# Side-chain swaps in an antibody against a Burkholderia anti-sigma factor antagonist

The target is an anti-sigma factor antagonist from Burkholderia, possibly a single domain of it. Its site combines hydrophobic helical residues, a glycine-rich loop and several charged side chains, mostly basic.

Target sequence: MTTCRCWRWNVCRVDRFTSVTGTLGETMLTEMSNSGDIKVIKVLPQRFDASVAPQIRDELVSLARQGVAKLVLDLQCVKFVDSSGLGAMVSGFKALGGKGDIVLCGVADGVKSMLQLTRMDRVFAVVPDTDAACAHLQA

Starting antibody Fv: VH: QVELVQSGAEVKKPGESLKISCKGSGYQFDSQFIGWVRQAPGKGLEWMGIIFPILDFKRYSPSFQGQVTISADKSISTAYLQWSSLKASDTAMYYCATVVRISFLLLYWGQGTLVTVSS VL: DIALTQPASVSGSPGQSITISCTGTSSDVGNLNHVSWYQQHPGKAPKLMIYDVSKRPSGVSNRFSGSKSGNTASLTISGLQAEDEADYYCSSADGNEVSRVFGGGTKLTVL

Modelled complex:
């Protein structure tokens, strides 16, 4: 089993995986913080793909069901998003039930291009950083 | 400029089906919520529900859940409000409007479609 | 759910100022949220006059102003004119549902 870890501030932490037959700690895929009534969710894996999308989807849906309406998804650690990662974000948006919104920040150029190609930049506002995202959600 | 143009007035009998339309122009249709509002004759405004066309995501007010169907066809920038079986109590003016996210502000309104249901 | 109460009617003479009130019926919500005001002439669609409590859209006269104090929002029309005769609706976002709640409307008569 290979575990890849980054320990510096703003550096992504990714546990590749551990054998499921061994009892090991749960992999942390997100870091959460608050800015007032806004939940900020930092996605830690460099690849937001099928390997992590189900767990991140479930975390987003759970927040929505708890009544969180304003979400920032900080993608500064993410270098790649595929259809599974995008589906997780769409599932989170739908779980908000129209009462809230998800704003993306820290989006790398390759991810931004994929969002534009799939038209998901029409669903999710893309802004430079967390401060801009919070301002967008307060407007 | 944003414009919502609704289908013409309808006169129907109870039990008949009906689908009325709301065509948007002057903006990216699929990137805005479209809402429907009812106004019974001589009465106030009532929120019916919304659709987000790009995701085909829709939510209904509890009073209208199961009573109507909201839908959209992005290829022709058109939203719809549909009844499978009209009742006399469905007689009203029906408006579509663009809806701002989060605040649900009804910003640009269609001209309205009068639906009259009588024997 | 939040219910919004408006007076059934108000009246004024040309040149006067009038105020239309809009009061939320649930103290548990605290404050009205994203208050807007709509003007509706007979046979016409509603027109947005005020949003976010006090903001005017482009093209709306500065004779129209909005405010809020506690659980009551107000629309004030100064320099009343004959064309201001219409129905006026307040609206608030509904925190419990994906919707807006509308007041019952106020008929403004210009004498």
């Amino acid at each position: 089993m290979t575990t890849c870890r980054c320990w510096r501030w703003n550096v992504c932490r990714v546990d590749r995986f551990t054998s499921v037959t061994g009892t090991l700690g749960e992999t942390m895929l997100t870091e959460m913080s608050n800015s007032g009534d806004i939940k900020v969710i930092k996605v830690l894996p460099q690849r937001f793909d099928a390997s992590v999308a189900p767990q991140i989807r479930d975390e987003l849906v759970s927040l929505a069901r708890q009544g969180v309406a304003k979400l920032v998804l900080d993608l500064q650690c993410v270098k790649f998003v595929d259809s599974s990662g995008l589906g997780a974000m769409v599932s989170g948006f739908k779980a908000l039930g129209g009462k809230g919104d998800i704003v993306l920040c820290g989006v790398a150029d390759g991810v931004k291009s994929m969002l534009q190609l799939t038209r998901m930049d029409r669903v999710f506002a893309v802004v430079p950083d967390t401060d801009a995202a919070c301002a967008h959600l307060q407007a | 400029q944003v414009e919502l143009v609704q289908s013409g007035a309808e006169v129907k009998k109870p039990g008949e089906s009906l689908k009325i339309s709301c065509k948007g122009s002057g903006y990216q249709f699929d990137s805005q919520f479209i809402g429907w509002v009812r106004q019974a004759p001589g009465k106030g405004l009532e929120w019916m529900g919304i659709i987000f066309p790009i995701l085909d995501f829709k939510r209904y007010s509890p009073s209208f859940q199961g009573q109507v169907t909201i839908s959209a066809d992005k290829s022709i920038s058109t939203a719809y409000l549909q009844w499978s079986s009209l009742k006399a109590s469905d007689t009203a003016m029906y408006y579509c409007a663009t809806v701002v996210r989060i605040s649900f502000l009804l910003l640009y309104w269609g001209q309205g479609t009068l639906v009259t249901v009588s024997s | 759910d939040i219910a919004l109460t408006q007076p059934a009617s108000v009246s004024g003479s040309p040149g006067q100022s009038i105020t239309i009130s809009c009061t939320g019926t649930s103290s548990d919500v605290g404050n009205l949220n994203h208050v807007s005001w709509y003007q509706q002439h007979p046979g016409k669609a509603p027109k947005l006059m005020i949003y976010d409590v006090s903001k005017r859209p482009s093209g709306v006269s500065n004779r129209f102003s909005g405010s809020k104090s506690g659980n009551t929002a107000s629309l004030t029309i100064s320099g009343l004119q004959a064309e201001d005769e219409a129905d006026y609706y307040c609206s608030s976002a509904d925190g419990n549902e994906v919707s807006r709640v509308f007041g019952g409307g106020t008929k403004l008569t210009v004498l």

Numbering is sequential along each chain, and antibody residues are marked VH or VL. Each variant is built on and compared with the template, the best design so far. All structures, and all verdicts on whether binding rises, falls or holds, are computed rather than measured.

1. VH Ile102Pro replaces a CDR-H3 side chain that rests against target Gly100. The predicted effect is strongly negative, and no reliable binding pose emerges. Proline restricts the backbone and removes its amide hydrogen, so it may distort the loop.

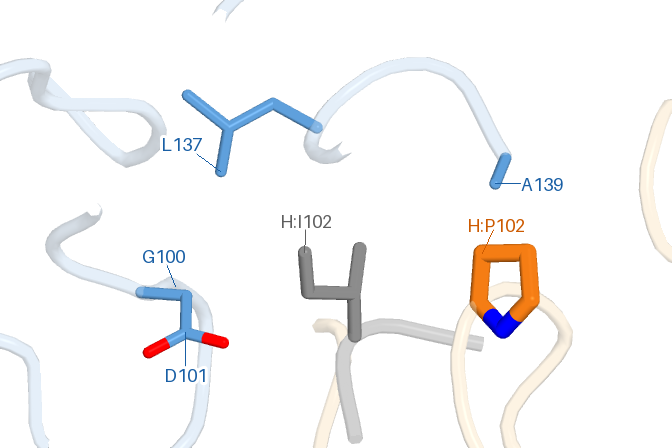
VH Ile102Pro overlaid on the template pose near target Gly100 and Asp101, with the old side chain gray, the new one orange and target residues blue. Each close-up shows one of several predicted models, with close polar atoms joined by dashes; the text follows the consensus of the predictions, so the two can differ.

2. VH Asp30Gln/Arg101Gly changes two charged residues. VH Asp30, in CDR-H1, forms a salt bridge with target Arg122. VH Arg101, in CDR-H3, pairs with target Asp101 and hydrogen-bonds to the backbone of target Arg122 and Val123. The variant comes out far behind in the prediction, with its placement uncertain. Losing both charge pairs is a plausible cause.

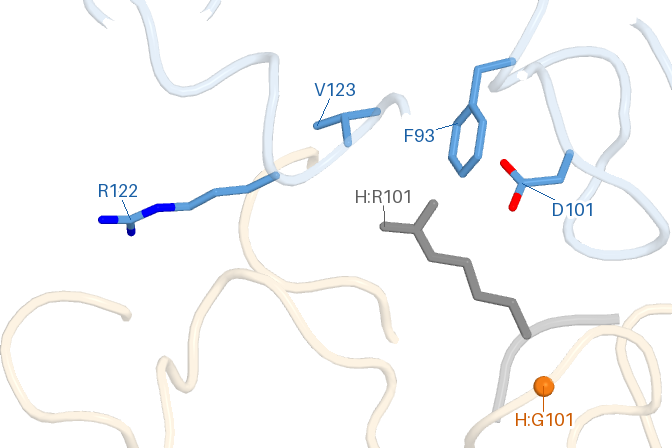
VH Arg101Gly on the template pose, with target Phe93, Asp101, Arg122 and Val123.

3. VH Asp30Gln/Ser31Trp alters CDR-H1 neighbours that both meet target Arg122, by salt bridge and by packing respectively. The modelled interface deteriorates sharply, leaving no dependable pose. Tryptophan may be too large for the serine's space, although its effect cannot be separated from the lost charge.

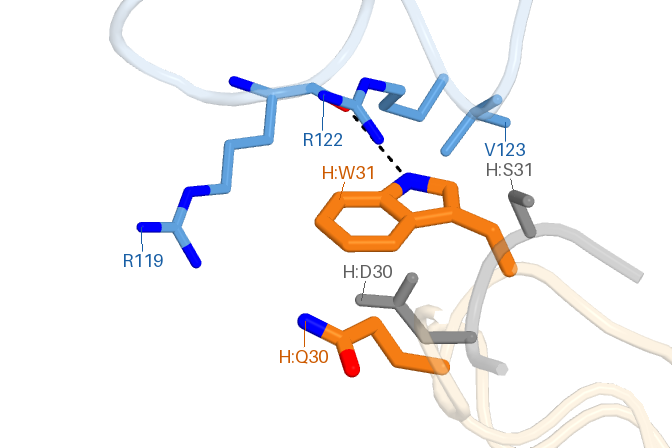
VH Asp30Gln/Ser31Trp beside target Arg119, Arg122 and Val123.

4. VH Asp30Glu/Arg101Phe lengthens the acid facing target Arg122 and puts a ring in place of target Asp101's partner. This pair falls far behind in the prediction and has no settled pose. Glutamate keeps its charge, so suspicion falls on phenylalanine, whose side chain offers neither a salt bridge nor hydrogen bonds.

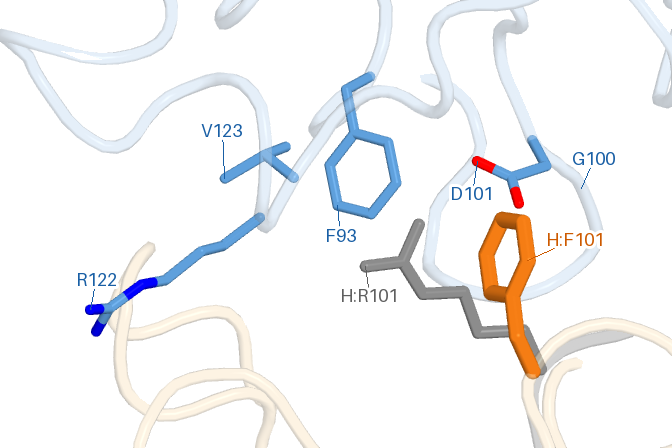
VH Arg101Phe on the template pose, near target Phe93, Asp101 and Arg122.

5. VH Arg59Leu/Arg101Tyr swaps a CDR-H2 arginine that grazes target Gly97, along with the arginine that pairs with target Asp101. The predicted effect is again strongly negative, and the contacts are unresolved. Tyrosine can donate a hydrogen bond, but one neutral hydroxyl probably cannot replace a charged guanidinium group.

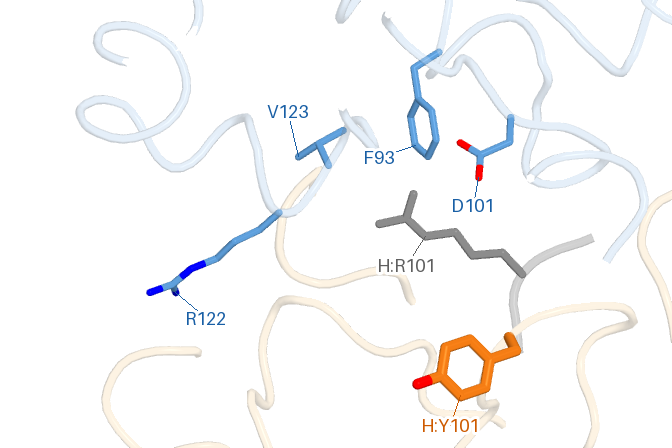
VH Arg101Tyr on the template pose, among target Phe93, Asp101, Arg122 and Val123.

6. VH Phe57Ser/Arg101Phe removes a CDR-H2 ring lying against target Lys94 and Gly97, and again replaces target Asp101's partner. The modelled interface deteriorates severely, with no trustworthy arrangement of the chains. The variant probably gives up both nonpolar packing and polar anchoring.

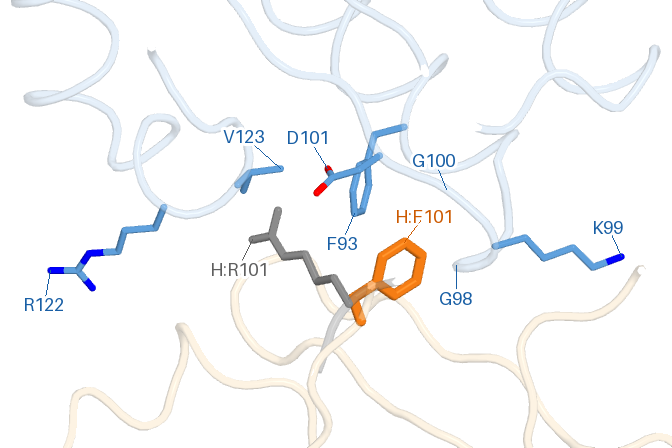
VH Arg101Phe on the template pose, with target Phe93, Gly98 to Asp101, Arg122 and Val123.

7. VH Arg101Gln/VL Val98Tyr puts a neutral amide opposite target Asp101 and enlarges a CDR-L3 residue that brushes target Gly97 and Lys99. It comes out far behind in the prediction and cannot be placed reliably. Glutamine may lack the necessary reach and charge, and tyrosine could also crowd the target loop.

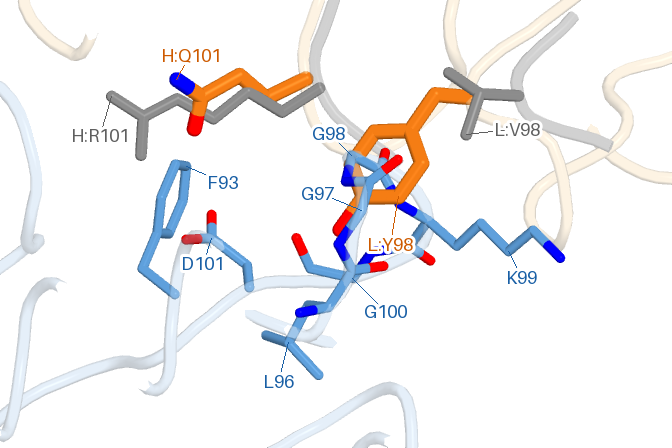
VH Arg101Gln/VL Val98Tyr on the template pose, along target Phe93 and Leu96 to Asp101.

8. VH Gln28Asp/Ile102Val changes a CDR-H1 glutamine that packs against and hydrogen-bonds to target Arg122, and trims the isoleucine on target Gly100. The predicted effect is positive, and this becomes the template. VH Asp28 forms salt bridges with target Arg119 and Arg122. VH Val102 lies against target Lys99 and Gly100 and makes a backbone hydrogen bond with target Gly98, while VH Phe33 gains contact with target Phe93. Matching an acid to the arginines is a likely benefit, though either swap could be responsible.

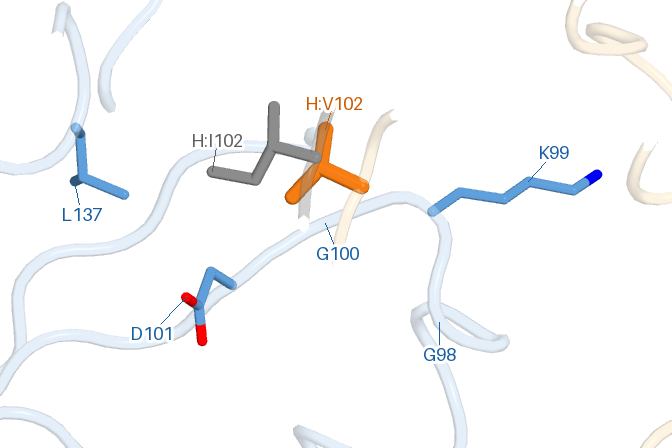
VH Ile102Val beside target Gly98 to Asp101 and Leu137.

9. VH Ser31Met/Arg59Lys involves residues that only skim target Arg122 and Gly97, respectively. The modelled interface deteriorates greatly, and no clear pose remains. Such light contacts do not explain the loss, although methionine, like tryptophan earlier, may crowd VH position 31.

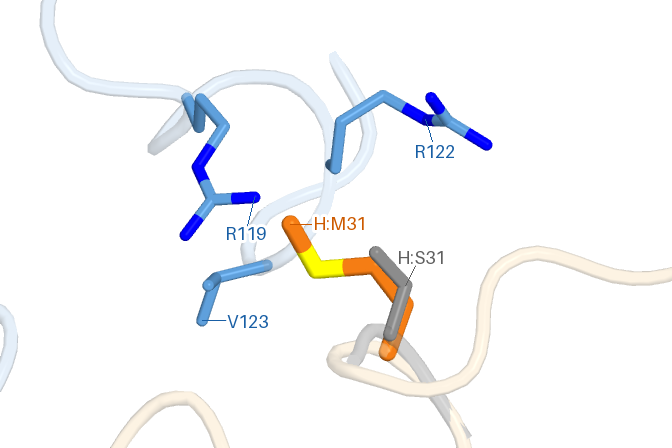
VH Ser31Met near target Arg119, Arg122 and Val123.

10. VH Leu55Tyr/Val102Arg replaces a CDR-H2 leucine nestled among target Val90, Phe93, Met120 and Val123, plus the valine lying along target Gly98 to Gly100. The prediction puts it far behind, without a credible pose. Tyrosine may be too bulky and polar for the hydrophobic patch, and arginine may be repelled by nearby target lysines.

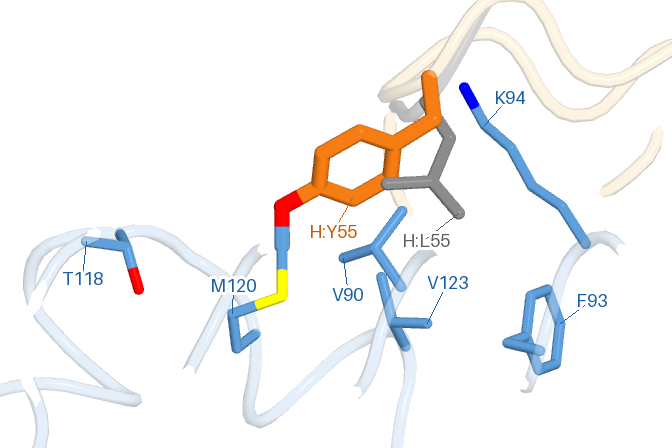
VH Leu55Tyr among target Val90, Phe93, Met120 and Val123.

11. VH Phe57Val shrinks the side chain covering target Lys94 and Gly97. Here the predicted effect is negative. Valine still touches both residues, so the difference may lie in coverage: a flat ring can shield more of a lysine's carbon chain and a glycine's exposed backbone.

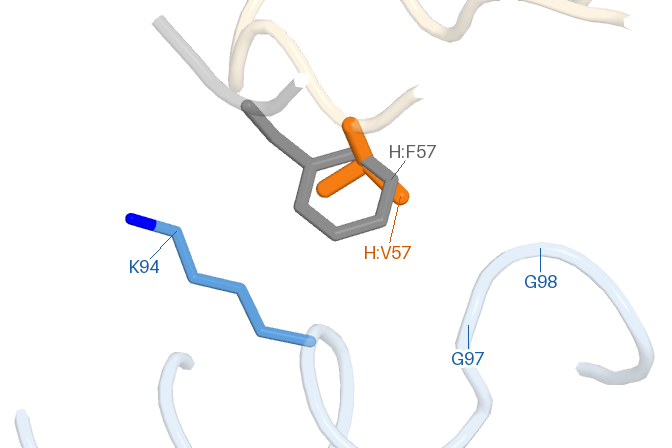
VH Phe57Val against target Lys94, Gly97 and Gly98.

12. VH Arg101Trp/VL Glu97Asp shortens a CDR-L3 acid in faint contact with target Lys99 and replaces the arginine bonded to target Asp101, Arg122 and Val123. In this template, that arginine also leans on target Phe93 and Val123. The modelled interface deteriorates steeply, and the pose is undetermined. Tryptophan's packing surface probably cannot make up for the arginine's polar bonds.

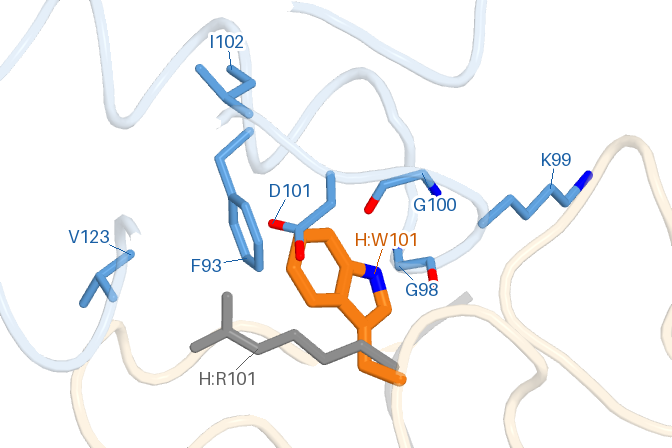
VH Arg101Trp on the template pose, near target Phe93, Asp101 and Val123.

13. VL Val98Asp introduces an acid where the template has no consistent target contact. It comes out far ahead in the prediction and becomes the template. VL Asp98 only brushes target Gly97 and Lys99, while VH Ser103 gains a backbone hydrogen bond with target Lys99. These contacts seem modest for so large a gain; attraction to the lysine, which can act at a distance, may help seat the loop.

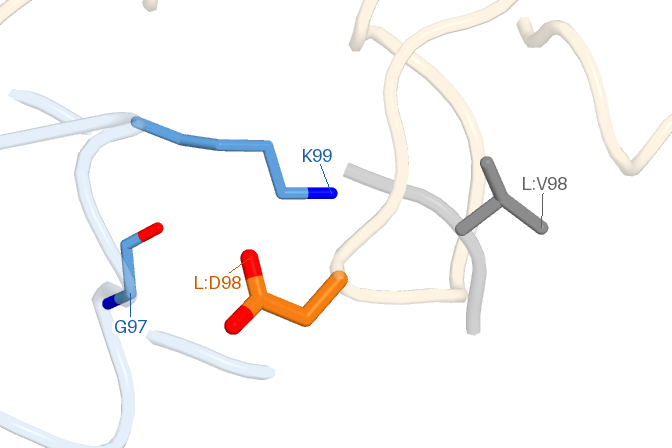
VL Val98Asp near target Gly97 and Lys99, with the earlier binder overlaid on the variant's pose.

14. VH Val100Arg/Val102Ile changes one valine that grazes target Gly98 and another that now rests on target Lys70 and Gly100. The modelled interface improves, and both swaps are kept. VH Ile102 extends its packing to target Asp101, whereas VH Arg100 still hardly meets the target. VH Asp30 and Ser31 gain packing against target Arg122, whose backbone now hydrogen-bonds to VH Arg101 instead of VH Ser31. VL Ala93 and Gly95 lose contacts with target Lys99. A snugger VH fit may explain the gain, but neither swap is tested alone.

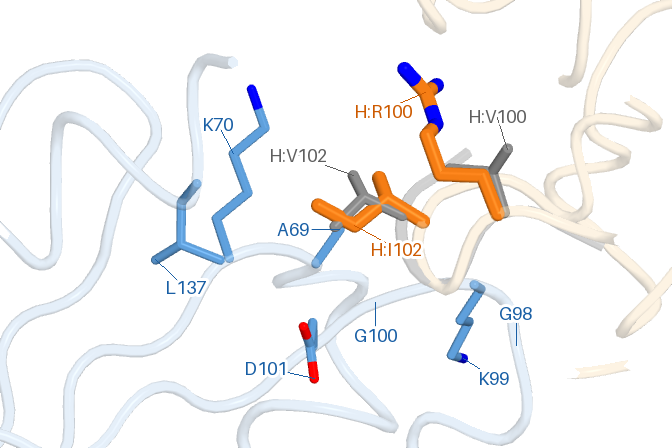
VH Val100Arg/Val102Ile with target Lys70 and Gly98 to Asp101.

15. VH Asp30Pro removes an acid that both packs against and pairs with target Arg122. The predicted effect is about neutral, and the template stays. Proline keeps the packing without the salt bridge, and VH Ile54 loses contact with target Arg119. The bridge seems dispensable here, perhaps because VH Asp28 also pairs with target Arg122.

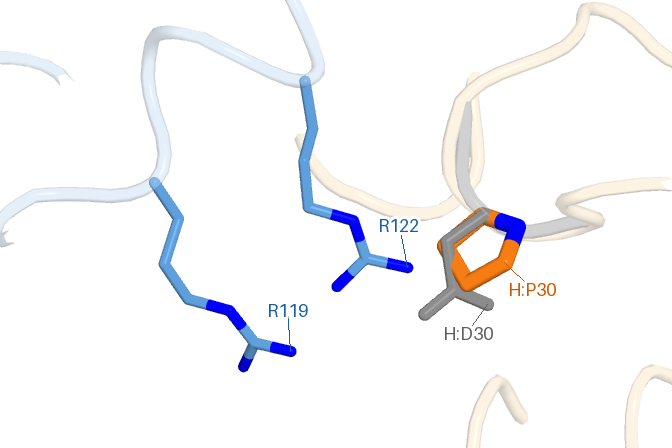
VH Asp30Pro beside target Arg119 and Arg122.

The best design is variant 14, which comes out far ahead of the start in the prediction and has a confidently modelled interface. It carries VH Gln28Asp/Val100Arg and VL Val98Asp, with VH position 102 back at isoleucine.

Final sequence: VH: QVELVQSGAEVKKPGESLKISCKGSGYDFDSQFIGWVRQAPGKGLEWMGIIFPILDFKRYSPSFQGQVTISADKSISTAYLQWSSLKASDTAMYYCATVRRISFLLLYWGQGTLVTVSS VL: DIALTQPASVSGSPGQSITISCTGTSSDVGNLNHVSWYQQHPGKAPKLMIYDVSKRPSGVSNRFSGSKSGNTASLTISGLQAEDEADYYCSSADGNEDSRVFGGGTKLTVL

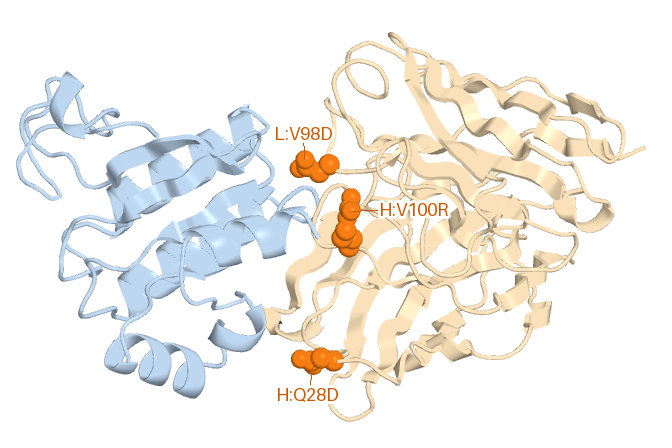
The final complex, with the target pale blue, the binder pale orange and side chains that differ from the start as orange spheres.

Against this target, the predictions favor acids facing the basic residues. In the final model, VL Asp98 forms a salt bridge with target Lys99, and VH Asp28 and Asp30 pair with target Arg122. VL Asp98 has the clearest support, while VH position 30 also accepts proline.

They also favor arginine at VH position 101, where it engages target Asp101 and nearby backbone. Every variant replacing it falls far behind, though each carries a second swap. Beside it, isoleucine or valine suits VH position 102, and the backbones of VH Ser103 and Phe104 hydrogen-bond to the glycine-rich loop. Nonpolar VH Phe33, Phe52 and Leu55 cover the patch around target Phe93, and phenylalanine is preferred to valine at VH position 57.

The predictions argue against proline at VH position 102. On the weaker evidence of paired swaps, they also disfavor arginine there, bulky residues at VH position 31 and tyrosine at VH position 55.